User: The target is the PX domain of Candida albicans sorting nexin MVP1: GIDLIKIKEVPEKEGIIFKHINYMITHDLKIGGTSSGTKKVIRRYSDFVWLMEYLLEKYPFRVIPGLPPKKFTGASPDSQFLQRRRRGLHRFLNQLIKHPILSQEPIVQSFLTVPTDLT
The starting minibinder is: EEEDEEEEFDEVPEDWGLFQLRMDRILSKEFKKLKGKKEPKKARKRYQKRLNELADADLDEEERFRAEVKILKDFKRELRALRRQQ

Predicted structure:
Amino acid sequence: GIDLIKIKEVPEKEGIIFKHINYMITHDLKIGGTSSGTKKVIRRYSDFVWLMEYLLEKYPFRVIPGLPPKKFTGASPDSQFLQRRRRGLHRFLNQLIKHPILSQEPIVQSFLTVPTDLT
Amino acid sequence: EEEDEEEEFDEVPEDWGLFQLRMDRILSKEFKKLKGKKEPKKARKRYQKRLNELADADLDEEERFRAEVKILKDFKRELRALRRQQ
């Protein structure tokens, strides 16, 4: 299998203590006519949830790639939980970009290329 | 009319993209025949929930892919059963 996207946890900025995990998404995909090399965008888990909900609403009769659950139940939020979430987010995006219909969605393309909030 | 066992995925397909394309075409065909009914939408929610839960499961890539294939095959089977009840 080809790994088309990389996702990396990015430390929250120092100075102010926040418990938010940022995900840096890096890829060289030729999307939206952009071909100037490596692209990097920063997203949060809630951005992935927003994207999933958008796609489910737009396509009420399709299933889409699975997204790791919104809330953690039963287990503590340790490194294993965070690693499973990151791997799941990575798989979610890779499956989306390999999907012949969903990969063409403008919102999916913007999710991978626009450096600012999409909400 | 189609026997389906030959077109059913025998093991774990090597190409996830090809699997998704083929399954999406099958599911879309079944949904088209059931347009406007509530039962297919409720089934979609159940199978999407299973896919989401699987995304957090502690499985290797092959095990996860095989489980995803099973979920989609079950969904297809349920849609075909709903169509036959019309």
Where do they meet?

Model: The binder's three helices cover a target loop running from Tyr59 to Lys71, rich in hydrophobic residues and exposed backbone, and a neighboring stretch bearing Arg84, Arg87, Arg91, Gln95 and His99. All structures and outcomes here are computed predictions, and no binding has been measured.

User: Would R44Y be expected to raise or lower binding relative to the start?

Model: Neither; predicted binding is about unchanged. Binder Arg44 hydrogen-bonds to the backbone of target Leu56, Tyr59, Pro60 and Arg62. Tyrosine keeps the bonds to Tyr59 and Arg62 and still rests against Leu56 and Pro60. The edit is not kept.

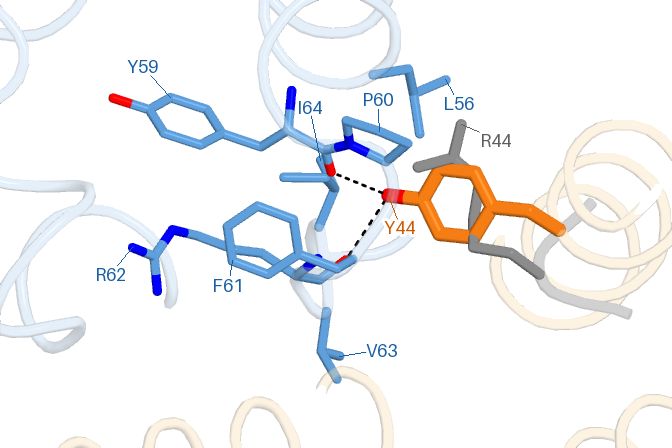
R44Y beside target Leu56, Tyr59, Pro60 and Arg62, with the old side chain gray, the new one orange and target residues blue. Throughout, dashed lines are the polar contacts of just the one model drawn; the description keeps to bonds found in a majority of the models.

User: True or false: G17W would favor binding.

Model: False; modelled binding is essentially unaffected. Like glycine, the tryptophan only grazes target Lys98, so its bulk finds little to cover.

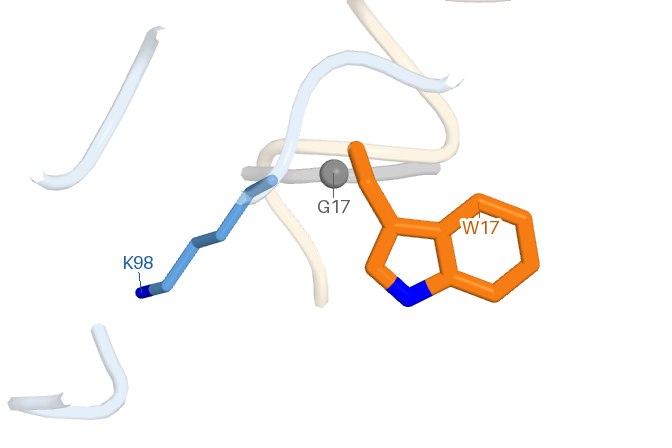
G17W near target Lys98.

User: How does the L27I variant stack up against the starting design?

Model: Roughly level in the predictions. The side chain trades a glancing contact with target Val63 for an equally faint one with Phe61.

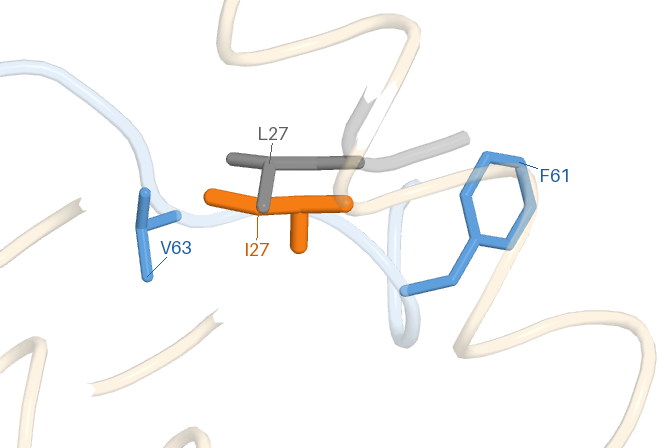
L27I with target Phe61 and Val63.

User: Should R44L raise or lower binding?

Model: Neither, by prediction. Leucine gives up arginine's hydrogen bonds to the target backbone and retains only the contact with Pro60. Binder Gln20 and Asp24 pick up backbone bonds elsewhere, which may compensate.

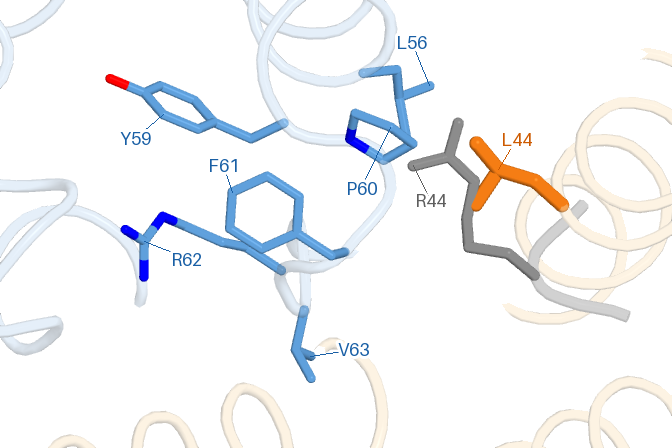
R44L beside target Leu56, Pro60 and Arg62.

User: True or false: Y47L+Q48W+L51T would favor binding.

Model: False; it is predicted to weaken binding. Binder Gln48 hydrogen-bonds to the backbone of target Ile64, whereas tryptophan lies against target Met52 and Leu56 without that bond. Threonine loosens binder Leu51's contact with target Val63, and position 47 stays marginal. A poorer fit along the loop is plausible, but no single edit can be blamed. The start remains the best design so far.

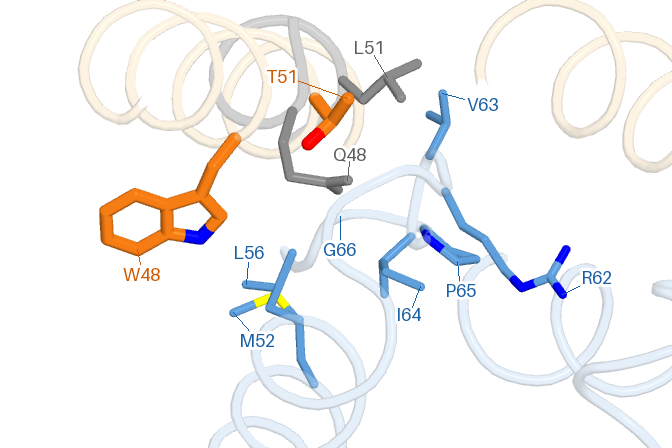
Q48W and L51T with target Met52, Leu56, Val63 and Ile64.

User: How does Q20M+E61D+R64F compare?

Model: Ahead on predicted binding. Binder Arg64 puts a positive charge beside target Arg91; phenylalanine keeps the contact without the repulsion. Binder Asp61 forms a salt bridge with that same arginine, which the glutamate hardly touched. On the first helix, Met20 stays against target His99 and adds hydrophobic contact with Val63. Any of these could contribute, and all three edits carry forward.

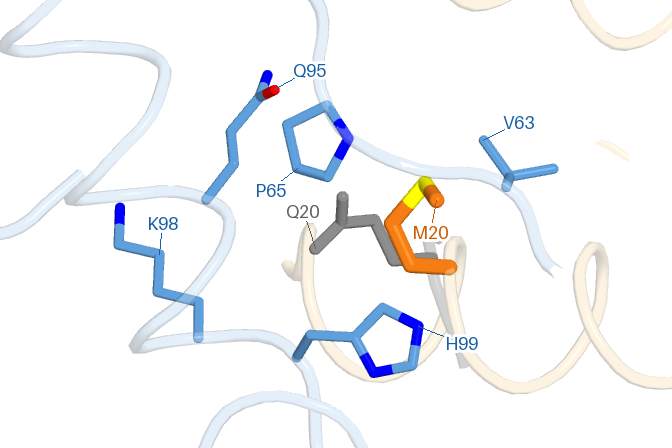
Q20M among target Val63, Gln95, Lys98 and His99.

User: Would L21I+F31Y+R44W raise or lower binding relative to the best design so far?

Model: Neither; it is expected to stay about the same. Binder positions 21 and 31 keep their respective target partners, Pro100 and Phe61. Trp44 exchanges backbone hydrogen bonds for packing against target Phe61 and Arg62, possibly an even trade.

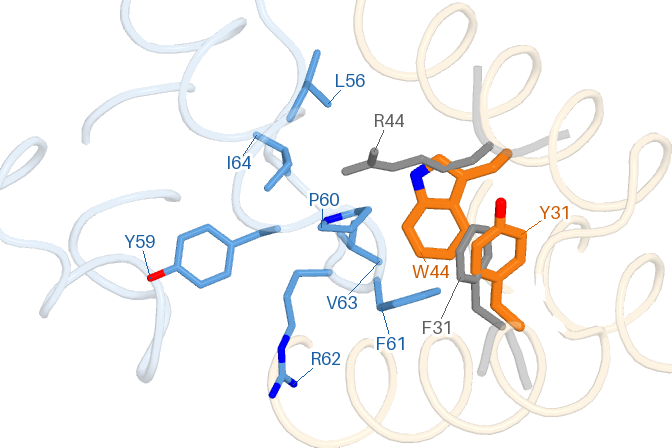
R44W and F31Y around target Pro60, Phe61 and Arg62.

User: True or false: F64W would favor binding.

Model: False; computed binding is weaker. Tryptophan still covers target Arg91 and also reaches Gln95, but binder Trp16 loses its packing against target Gln95 and Lys98, and binder Met20 leaves target His99. The larger ring may unsettle the first helix's fit, and Phe64 stays.

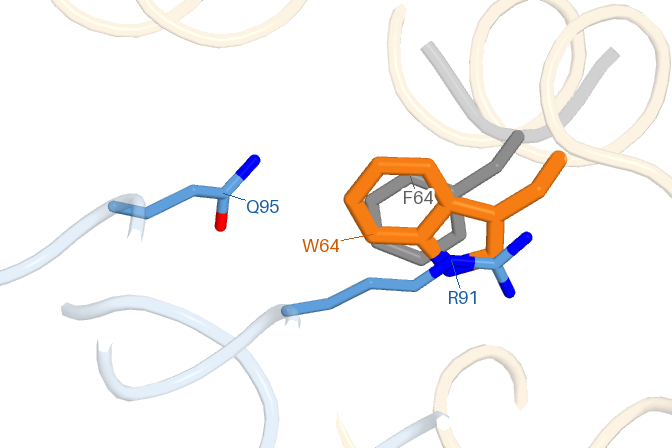
F64W with target Arg91 and Gln95.

User: How does K32M+L51S+N52L stack up against the best design so far?

Model: Far behind it in the predictions. Binder Asn52 hydrogen-bonds to the backbone of target Leu67, which a leucine side chain cannot do. Position 51 only brushes the loop before and after, though serine might weaken the binder's own packing, and position 32 has no stable target contact. The lost bond is a reasonable suspect, but this variant does not isolate it.

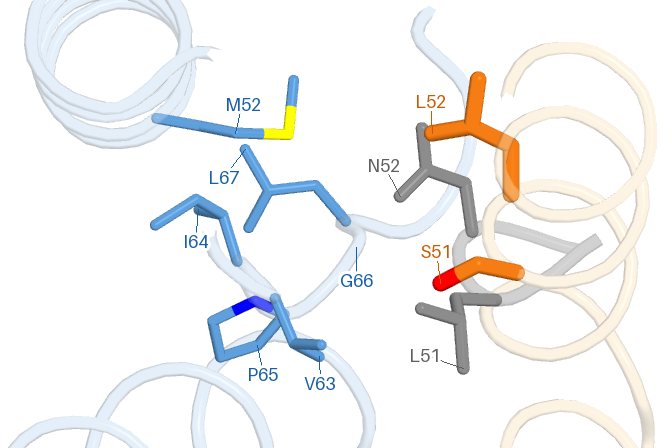
N52L and L51S along target Ile64, Gly66 and Leu67.

User: Would F31Y alone raise or lower binding?

Model: Neither, according to the model. Both rings lie against target Phe61, and the added hydroxyl appears to offer nothing useful.

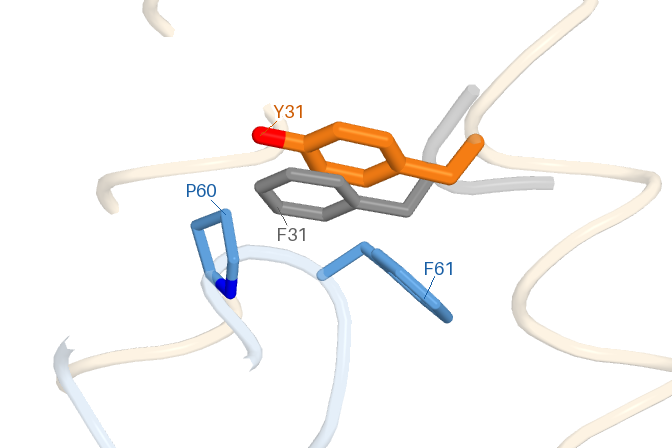
F31Y beside target Pro60 and Phe61.

User: True or false: R44M would favor binding.

Model: False; predicted binding holds about steady. Methionine touches target Pro60 but cannot reproduce arginine's backbone bonds. With tyrosine and leucine also tolerated, those bonds look dispensable, however prominent they seem in the structure.

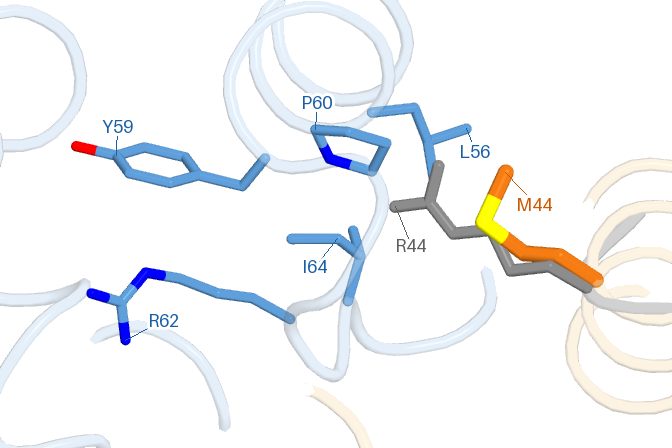
R44M near target Leu56, Tyr59, Pro60 and Arg62.

User: Where does D58Q stand against the best design so far?

Model: Roughly level, as computed. In the loop between the binder's second and third helices, a salt bridge to target Arg87 gives way to packing against Arg84, which may offset the loss. Asp58 stays.

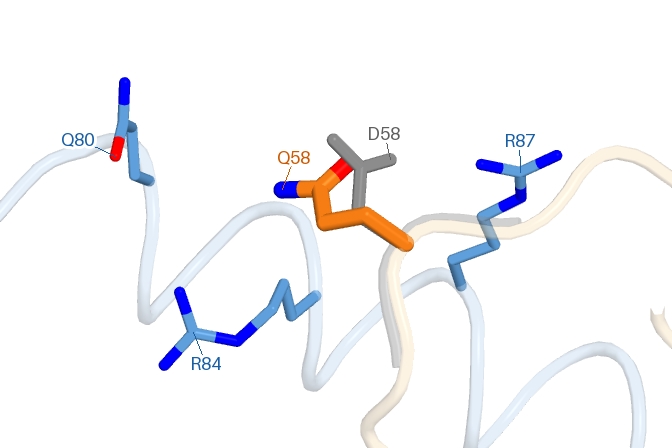
D58Q with target Gln80, Arg84 and Arg87.

User: Is D60E expected to raise or lower binding?

Model: Raise it slightly, the prediction suggests. In the same binder loop, Asp60 scarcely reaches target Arg91, while glutamate forms a salt bridge with Arg87. Its extra methylene probably brings the charge within range. The edit carries forward.

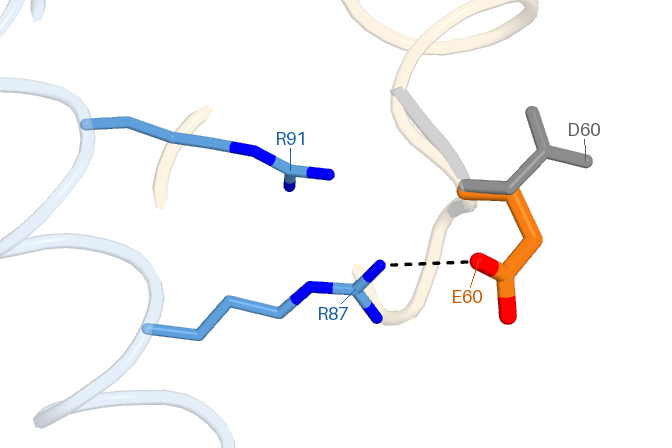
D60E near target Arg87 and Arg91.

User: True or false: F31A would favor binding.

Model: True; predicted binding improves. Alanine still touches target Phe61 despite losing the ring. Along the same helix, binder Met20 gains contact with target Lys98, while binder Met23 meets target Val63 and binder Asp24 bonds to its backbone. Some contacts from binder Trp16 and Arg44 disappear, but the smaller side chain may let the helix settle more snugly. This becomes the best design so far.

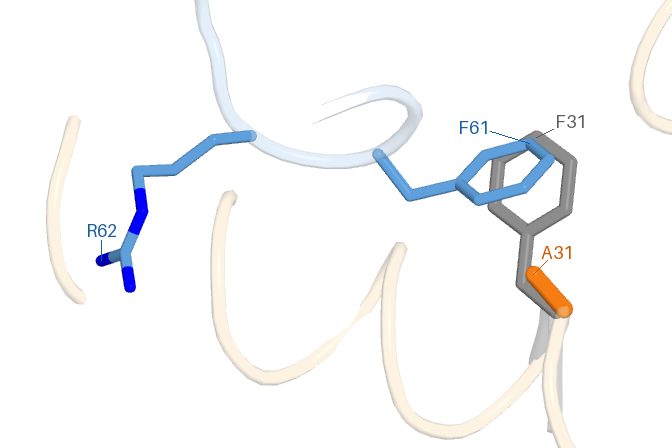
F31A beside target Phe61 and Arg62.

User: How does M23W fare against that design?

Model: Slightly behind in the model. Binder Met23 nestles against target Val63, whereas tryptophan only skims it, and binder Met20 loses its contact there too. A flexible chain may suit this spot better than a broad ring, and methionine stays.

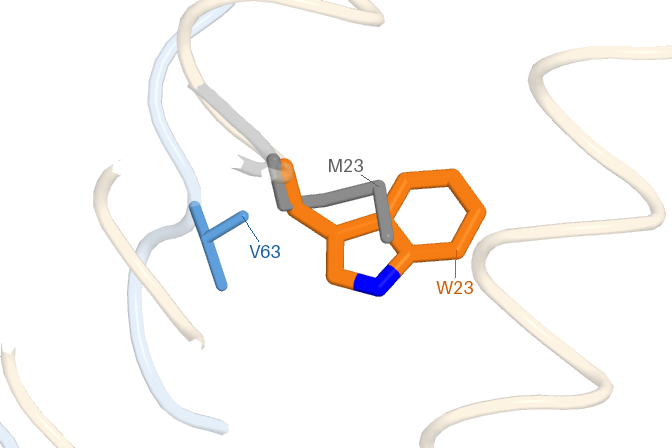
M23W next to target Val63.

User: Would L27W raise or lower binding?

Model: Neither; expected binding is about the same. Leucine only brushes target Phe61 and Val63, while tryptophan presses against both and against Arg62. The contacts do not explain why this brings no gain, and the edit is not kept.

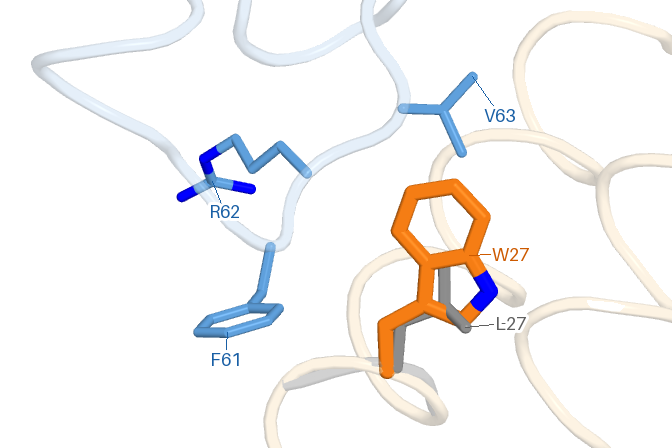
L27W with target Phe61, Arg62 and Val63.

User: Which design is best overall?

Model: The one carrying Q20M+F31A+D60E+E61D+R64F. It is predicted to bind far better than the start, and its interface is modelled with confidence.
Its sequence is: EEEDEEEEFDEVPEDWGLFMLRMDRILSKEAKKLKGKKEPKKARKRYQKRLNELADADLEDEEFFRAEVKILKDFKRELRALRRQQ

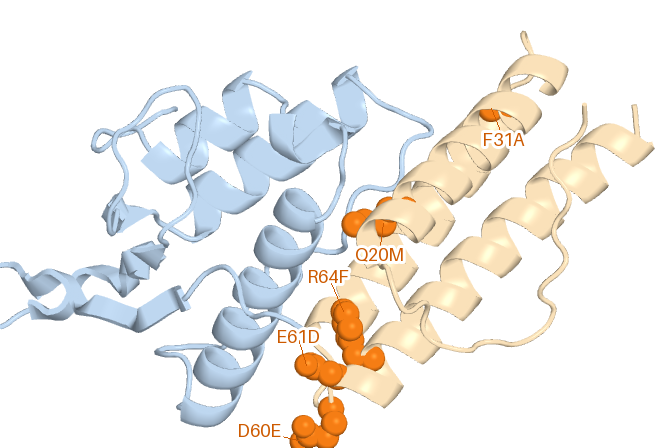
The final complex, with the target pale blue, the binder pale orange and side chains that differ from the start as orange spheres.

User: What does this target want from a binder?

Model: The predictions favor acidic side chains facing the target's basic patch: binder Asp56 pairs with target Lys71 and Arg84, binder Asp58 and Glu60 with target Arg87, and binder Asp61 with target Arg91. Reach seems to matter at 60, while 58 tolerates glutamine. At 64 they favor phenylalanine over tryptophan, and removing the positive charge there probably helps.

On the binder's first helix, they favor flexible hydrophobic residues, Met20 and Met23, around target Val63, and a small Ala31 against target Phe61, with binder Asp24 pairing with target Arg62. The benefit at positions 20, 61 and 64 is known only as a set.

On the second helix, binder Gln48 and Asn52 offer amides to the target loop's backbone. Keeping them and Leu51 is the safer predicted choice, although that evidence comes from combined edits. Position 44 accepts varied side chains. The predictions discourage adding bulk for its own sake: tryptophan gains nothing at 17 or 27, costs a little at 23 and plainly costs at 64.